# Design review: a minibinder for a bacterial transposase IS200-like domain-containing protein

The target is a bacterial transposase IS200-like domain-containing protein.

Target sequence: MPDYRRLYENGGTYFFTVVTYHRYPVFQGDNAVALLNNCIEIIRRDHPFVIEAYVILPDHLHMIWTLPETDCDFSLRWNLIKGNFSRRYGMEWESPSMSRGKKREKAIWQRRFWEHLVRDQNDFNRLCDYIHYNPVKHGLAKSPVAWRHSTFRDFQAKGLYPEGWGLTVSKELNEMALE

Starting binder sequence: MEESEEERRRRLLFALQMAIMHLYMSIEPDMSPEEVRAKLEASYERFAEAYGPDAYSEEEYAEAFEEDRAAR

Modelled complex:
């Protein structure tokens, strides 16, 4: 008889911060964001995970993932995503000055990323709020709904945020040191 | 293990809350009743494999259910 209790001990829900090299605004254009999303979907085929929430800003991103119980290697997933993105991003910009562009594009990501194991529902809720408020925190949008590269609209459509959420300055969210 | 009973219950509760969240986020207003049922069944099957009857006898499960109802 299989032991079901052993199957649930692996995997977890993790919050990530991933930053570009020198905080260069790689994701300022929609094409770069679309490429990243495509890279993520490609890697998810062979290395499944659930994206619980995300935001993509010009120079960094935050995501919450839930990993399978039997395959919890988030470092491998990020390495594959970053590698796929970096190679394809460089190919889009191969022009007559290719050597200079290639070197800059090959150094797209900071080597280190930060991860945090999400412990419970309260922790999850605060981190989702941090993610969705992040564009307002950085002065990139006046409201979370105005920022398209996040899960905020999906959450709002499901009734998880009231109309007008994030229009008021949040001292708690501004003081969270997750970047 | 040094994990307290409270810590184990918290982790289990969070796992359940995440499973419910996954299901809730997967349902769209324009889904047919058949599509919704398929989502519910898939979610139940995943959760039942981890915490379902194979982990407990039918007698243990029935006793837990009756105790929960009596406590309400």
């Amino acid at each position: 008889m299989p032991d079901y209790r052993r199957l649930y001990e692996n995997g977890g829900t993790y919050f990530f911060t991933v930053v570009t090299y020198h905080r260069y605004p790689v994701f300022q254009g929609d094409n770069a964001v679309a490429l990243l999303n495509n890279c993520i979907e490609i890697i998810r085929r062979d290395h499944p995970f659930v994206i619980e929430a995300y935001v993509i800003l010009p120079d960094h991103l935050h995501m919450i993932w839930t990993l399978p119980e039997t395959d919890c290697d988030f470092s491998l997933r990020w390495n594959l995503i970053k590698g796929n993105f970096s190679r394809r991003y460089g190919m889009e910009w191969e022009s007559p000055s290719m050597s200079r562009g290639k070197k800059r594009e090959k150094a797209i990501w900071q080597r280190r990323f930060w991860e945090h194991l999400v412990r419970d529902q309260n922790d999850f809720n605060r981190l989702c709020d941090y993610i969705h408020y992040n564009p307002v925190k950085h002065g990139l949008a006046k409201s979370p709904v105005a920022w398209r590269h996040s899960t905020f609209r999906d959450f709002q459509a499901k009734g998880l945020y009231p109309e007008g959420w994030g229009l008021t300055v949040s001292k708690e969210l501004n003081e969270m040191a997750l970047e | 293990m040094e994990e307290s009973e409270e810590e184990r219950r918290r982790r289990l509760l969070f796992a359940l809350q995440m499973a419910i969240m996954h299901l809730y986020m997967s349902i769209e207003p324009d889904m047919s009743p058949e599509e919704v049922r398929a989502k519910l069944e898939a979610s139940y099957e995943r959760f039942a494999e981890a915490y379902g009857p194979d982990a407990y006898s039918e007698e243990e499960y029935a006793e837990a259910f009756e105790e929960d109802r009596a406590a309400r």

All structures and binding outcomes here come from computation, not measurement.

## His22Ala/Tyr56Phe

His22, in the binder's first helix, lies against target Val50 and Glu52 and hydrogen-bonds to the latter, while binder Tyr56 sits in a loop with no persistent target contact. For His22Ala/Tyr56Phe, the predicted binding verdict is unfavorable.

This candidate yields no reliable bound structure. Losing the bond to Glu52 is a plausible cause, but the two substitutions cannot be separated. The starting design remains the template, the best design so far, on which each candidate is built.

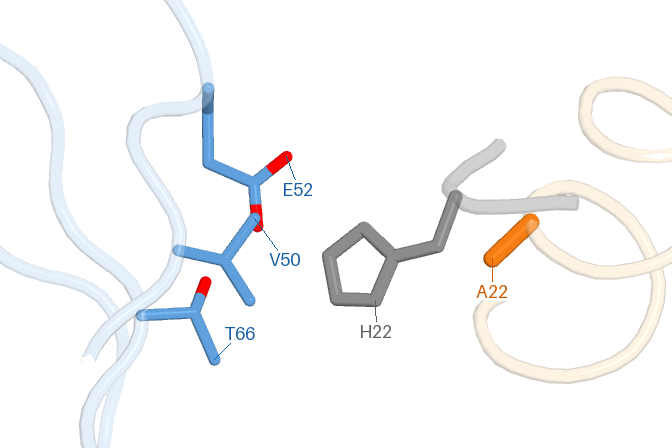
His22Ala laid onto the template's pose near target Val50, Glu52 and Thr66, with the old side chain gray, the new one orange and target residues blue. Throughout, dashed lines are the polar contacts of just the one model drawn; the text follows the consensus of the predictions, so the two can differ.

## Gln17Ile

Binder Gln17, in the first helix, rests against Gln121 in a target helix. Gln17Ile may render the binder far less potent than the template, according to the prediction.

The binder can no longer be placed with confidence. A short, β-branched side chain may fit poorly where glutamine can reach and flex. Gln17 stays.

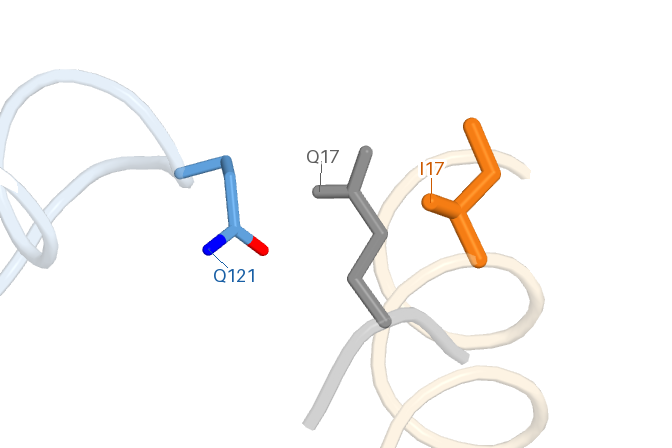
Gln17Ile laid onto the template's pose beside target Gln121.

## Ala15Lys

Ala15, in the binder's first helix, makes no lasting contact with the target. With Ala15Lys, the predicted affinity rises.

The lysine forms salt bridges with target loop residues Glu9 and Glu69 and hydrogen-bonds to the backbone of target Asn10 and Gly11. Its length and positive charge probably let it engage an acidic patch beyond alanine's reach. This candidate becomes the template.

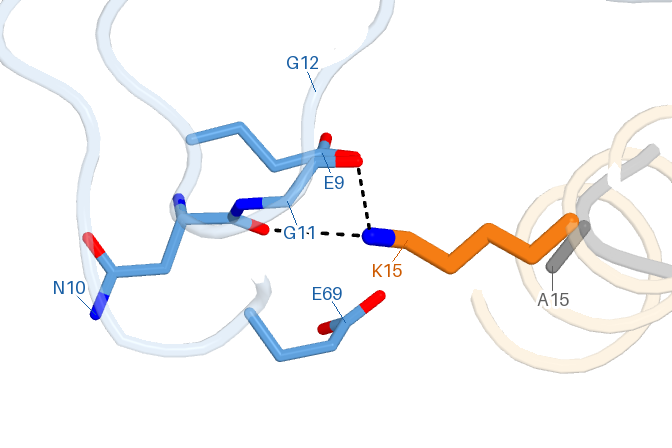
Ala15Lys with target Glu9, Asn10, Gly11, Gly12 and Glu69.

## Arg10Lys

Binder Arg10 lies earlier in the same helix and has no steady partner on the target. For Arg10Lys, the computed verdict is neutral.

Lysine finds no partner either, and keeping the charge at such a position likely changes little. The template retains Arg10.

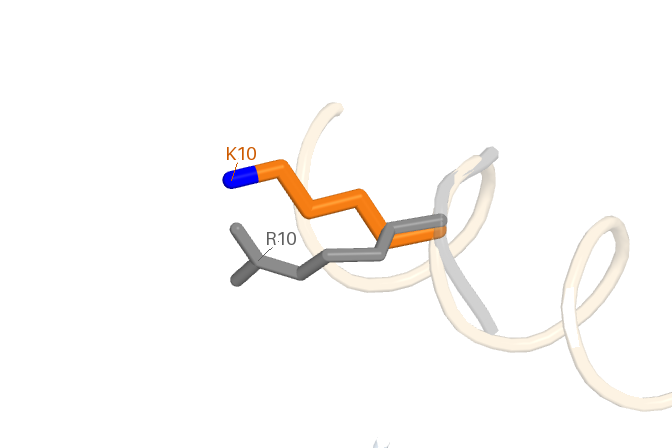
Arg10Lys, with no target residue close enough to be drawn.

## Lys15His/Gln17Phe

Binder Lys15 bonds to the target's acidic loops, and binder Gln17 touches target Gln121. The prediction suggests that Lys15His/Gln17Phe may leave the binder less potent than the template.

His15 only grazes target Glu9, Asn10 and Gly11, while Phe17 lies against target Gln121 and Phe124. The lost salt bridges are the likelier cause, although this pair alone cannot establish that. Neither substitution is kept.

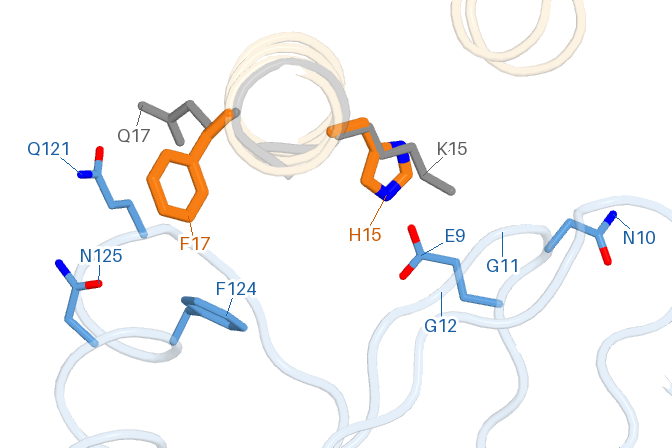
Lys15His/Gln17Phe with target Glu9, Asn10, Gly11, Gln121 and Phe124.

## Gln17Tyr

Binder Gln17 still meets target Gln121 in the template. With Gln17Tyr, the modelled affinity stays about where it was.

Tyrosine keeps that contact, reaches target Phe124 and hydrogen-bonds to target Asn125. The site evidently has room for a ring, which suggests that isoleucine's problem is shape more than bulk. The added contacts bring no clear gain, and Gln17 stays.

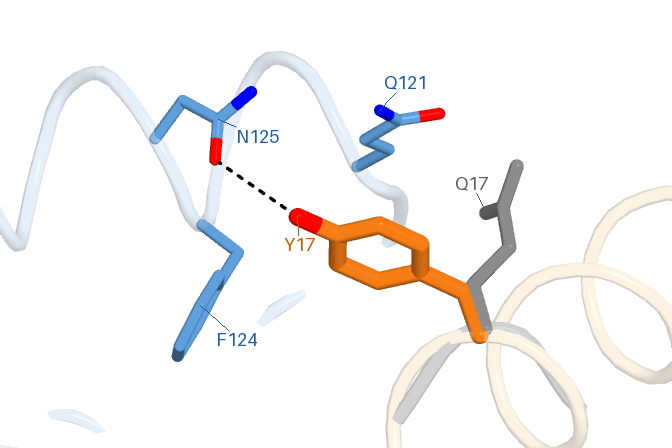
Gln17Tyr with target Gln121, Phe124 and Asn125.

## Lys15His

Binder Lys15, which pairs with target Glu9 and Glu69 and bonds to the nearby backbone, now changes alone. For Lys15His, the predicted verdict is strongly unfavorable.

No dependable pose emerges. Histidine is shorter than lysine and mostly uncharged at neutral pH, so it probably cannot replace the salt bridges. The milder loss with Lys15His/Gln17Phe hints that Phe17 partly compensates in that candidate. Lys15 is retained.

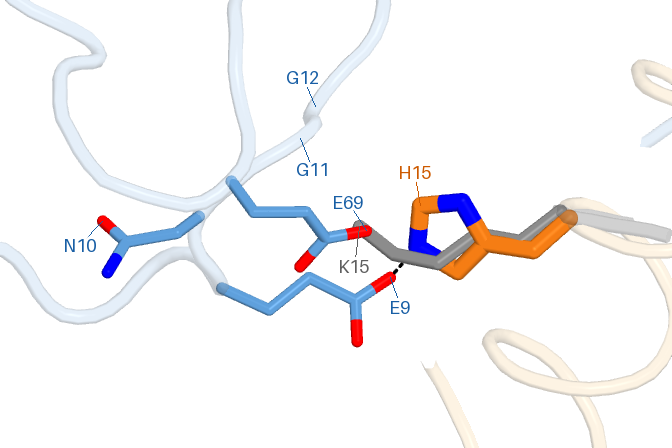
Lys15His with target Glu9, Asn10, Gly11, Gly12 and Glu69.

## Met25Lys

Met25, near the end of the binder's first helix, sits against Asp154, Phe155 and Lys158 of a target helix. Met25Lys is expected to leave the binder about as potent as the template.

Lys25 gives up that packing and hydrogen-bonds through its backbone to target Lys158. Elsewhere, binder Lys15 loses its salt bridge to target Glu69, binder His22 leaves target Val50, and binder Ile27 loses its backbone bond to Lys158. The contacts do not explain why these losses cost so little. The template is unchanged.

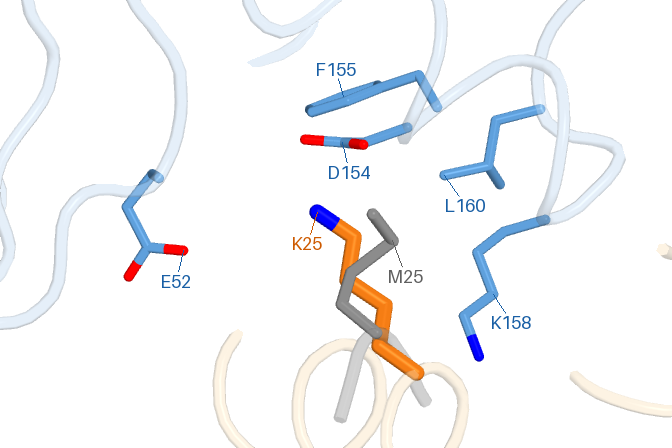
Met25Lys with target Glu52, Asp154, Phe155, Lys158 and Leu160.

## Met25Tyr

The same binder methionine, spanning target Asp154, Phe155 and Lys158, is exchanged for an aromatic residue. With Met25Tyr, the computed affinity falls.

Tyr25 touches only Lys158. Binder Tyr24 loses its packing and hydrogen bond with that residue, and binder Gln17 leaves target Gln121. Meanwhile, binder Arg10 gains contact with target Asp120, and binder Arg11 and Lys15 add a salt bridge and packing, respectively, with target Glu9. The rigid ring may tilt the helix toward its other end. Met25 stays.

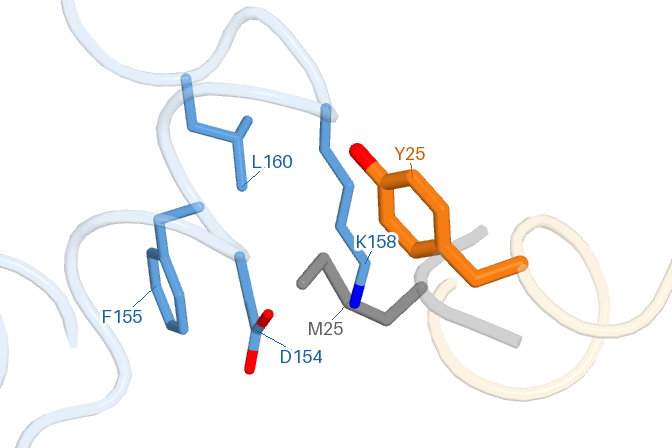
Met25Tyr with target Asp154, Phe155, Lys158 and Leu160.

## Met25Leu

Here a branched hydrophobic residue replaces binder Met25 beside target Asp154, Phe155 and Lys158. For Met25Leu, the modelled binding verdict is unfavorable.

Leucine lies against target Lys158 and Leu160 and bonds to Lys158 through its backbone, while binder His22 loses target Val50. Leaving Asp154 and Phe155 cannot be the whole reason, since lysine does so without clear cost. The position may prefer a long, flexible, unbranched chain, and the template keeps methionine.

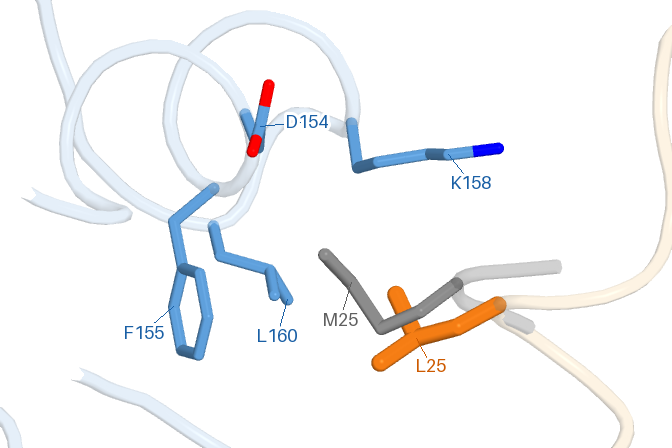
Met25Leu with target Asp154, Phe155, Lys158 and Leu160.

## Val36Ile

Val36 belongs to the binder's second helix and has no sustained target contact. Val36Ile may leave the binder as potent as the template, by the prediction.

Isoleucine also stays out of the interface, although binder Met25 loses touch with target Asp154. The extra carbon appears to be tolerated, but it is not carried forward.

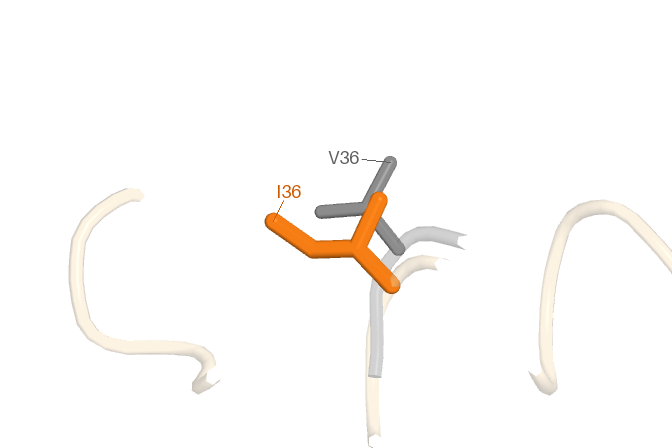
Val36Ile, with no target residue near enough to appear.

## Phe14Tyr

Phe14, in the binder's first helix, nestles among target Thr13, Val118, Arg119, Asp120, Gln121 and Phe124. With Phe14Tyr, the predicted affinity falls sharply.

The bound arrangement becomes too uncertain to read. Tyrosine adds only a hydroxyl, so the pocket probably lacks either room for it or a hydrogen-bond partner to offset its burial. Phe14 stays.

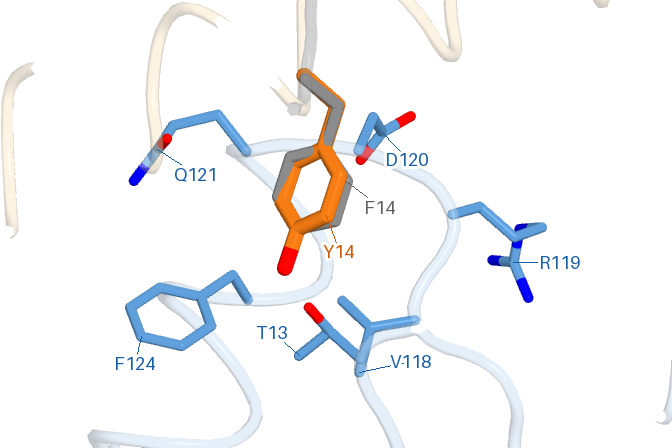
Phe14Tyr with target Thr13, Val118, Arg119, Asp120, Gln121 and Phe124.

## Tyr24Val

Tyr24, late in the binder's first helix, rests on target Lys158 and Leu160 and hydrogen-bonds to the Lys158 backbone. For Tyr24Val, the computed verdict is favorable.

Valine itself makes no stable target contact. Binder Met25 gains target Leu160 and loses Asp154, while binder Arg11 and His22 lose their packing with target Glu9 and Val50, respectively. The helix may settle differently, but the contacts do not account for the gain. This candidate becomes the template.

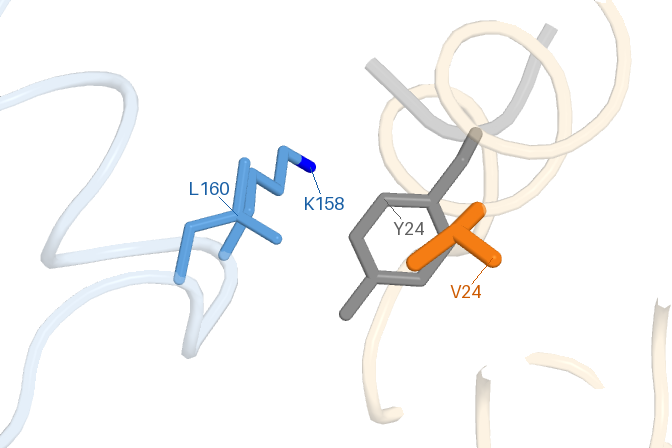
Tyr24Val with target Lys158 and Leu160.

## Val24Tyr/Ser57Thr

This candidate restores tyrosine at binder position 24 and alters binder loop residue Ser57. Neither outgoing residue consistently touches the target. Val24Tyr/Ser57Thr may make the binder more potent than the template, as modelled.

Tyr24 recovers its hydrogen bond to the backbone of target Lys158 and its packing with Lys158 and Leu160. Binder Ile27 gains a backbone bond to Lys158, while Thr57 has no steady target partner.

Both substitutions are carried forward. Only Thr57 distinguishes this candidate from the earlier Ala15Lys template, so it may help indirectly, perhaps by shaping its loop, though the contacts offer no mechanism.

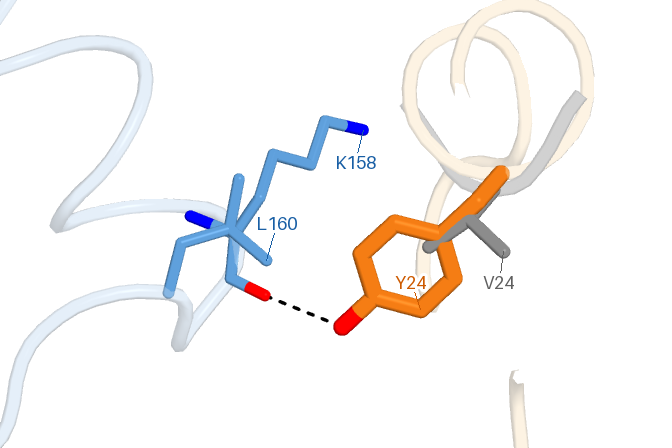
Val24Tyr with target Lys158 and Leu160.

## Met21Phe

Met21, in the binder's first helix, leans on target Phe124. With Met21Phe, the expected affinity falls steeply.

The ring touches target Glu52, Phe124 and Phe155, and other contacts rearrange. Binder Glu28 loses its salt bridge to target Lys158, and a backbone bond to that lysine passes from binder Met25 to Tyr24. Met25 regains target Asp154, and binder Lys15 switches from the backbone of target Gly11 to Asn10. A rigid ring in the middle of the interface may disturb the helix's seating. Met21 stays.

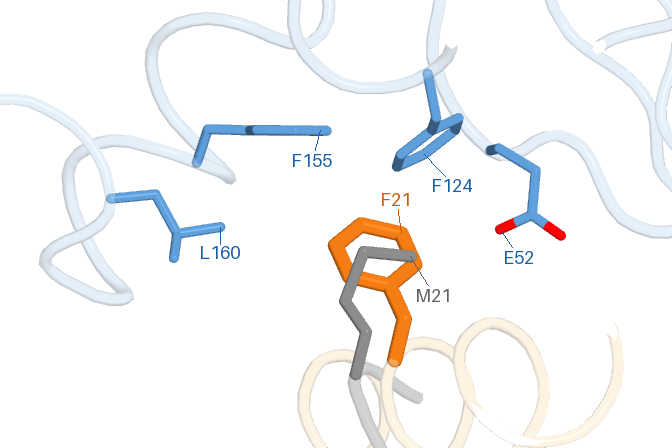
Met21Phe with target Glu52, Phe124, Phe155 and Leu160.

## Lys15Tyr

In the current template, binder Lys15 forms a salt bridge with target Glu69 and a hydrogen bond to the backbone of target Gly11. For Lys15Tyr, the predicted verdict is strongly unfavorable.

The binder adopts a different pose, with Tyr15 hydrogen-bonded to target Glu175 and lying against it and Met176. As with histidine, removing the positive charge probably weakens an anchor for the original pose. The substitution is not kept.

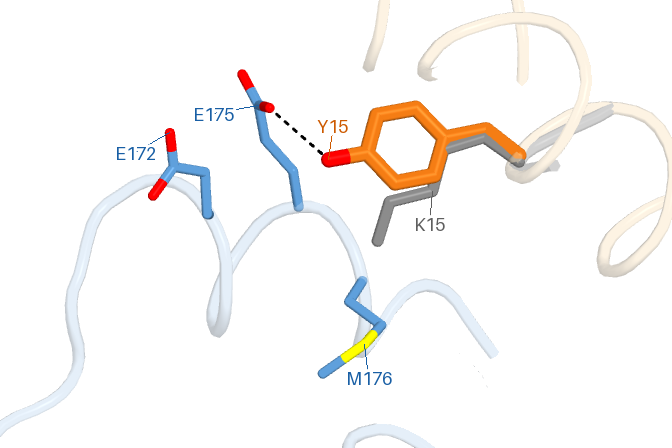
Lys15Tyr with the old binder laid onto the new pose, near target Glu172, Glu175 and Met176.

## Ala15Lys/Ser57Thr and what the target wants

The best design overall differs from the start by Ala15Lys/Ser57Thr. It is predicted to bind far better than the starting design, and its interface is modelled with confidence.

Final binder sequence: MEESEEERRRRLLFKLQMAIMHLYMSIEPDMSPEEVRAKLEASYERFAEAYGPDAYTEEEYAEAFEEDRAAR

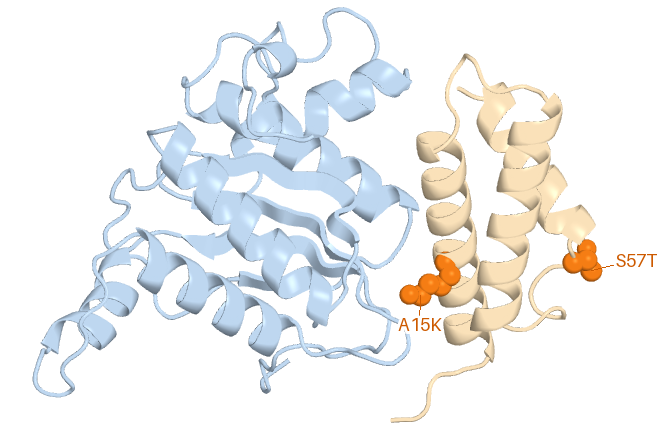
The whole final complex, with the target pale blue, the binder pale orange and side chains that differ from the start as orange spheres.

The predictions favor an interface carried by the binder's first helix, with Phe14 in the pocket beside target Val118 and Phe124, and Lys15 extending a positive charge toward target Glu9 and Glu69. In the middle, they favor flexible Met21 against target Phe124 and, less certainly, a hydrogen-bonding His22 at target Glu52. Binder Met18 touches both of these target residues but is untested. Binder position 17 accepts glutamine or tyrosine, and position 25 does best with unbranched methionine or lysine.

Around target Lys158 and Leu160, binder Tyr24 makes contact but appears replaceable. Binder Ile27, Glu28 and Arg72 add untested contacts there, as does binder Tyr51 at target Glu69. Binder Thr57 is worth keeping, although its role is unexplained.

On the binder, the predictions disfavor an added hydroxyl at position 14, histidine or tyrosine at 15, isoleucine at 17, phenylalanine at 21, and leucine or tyrosine at 25. They favor matching charge and shape over simply adding contacts.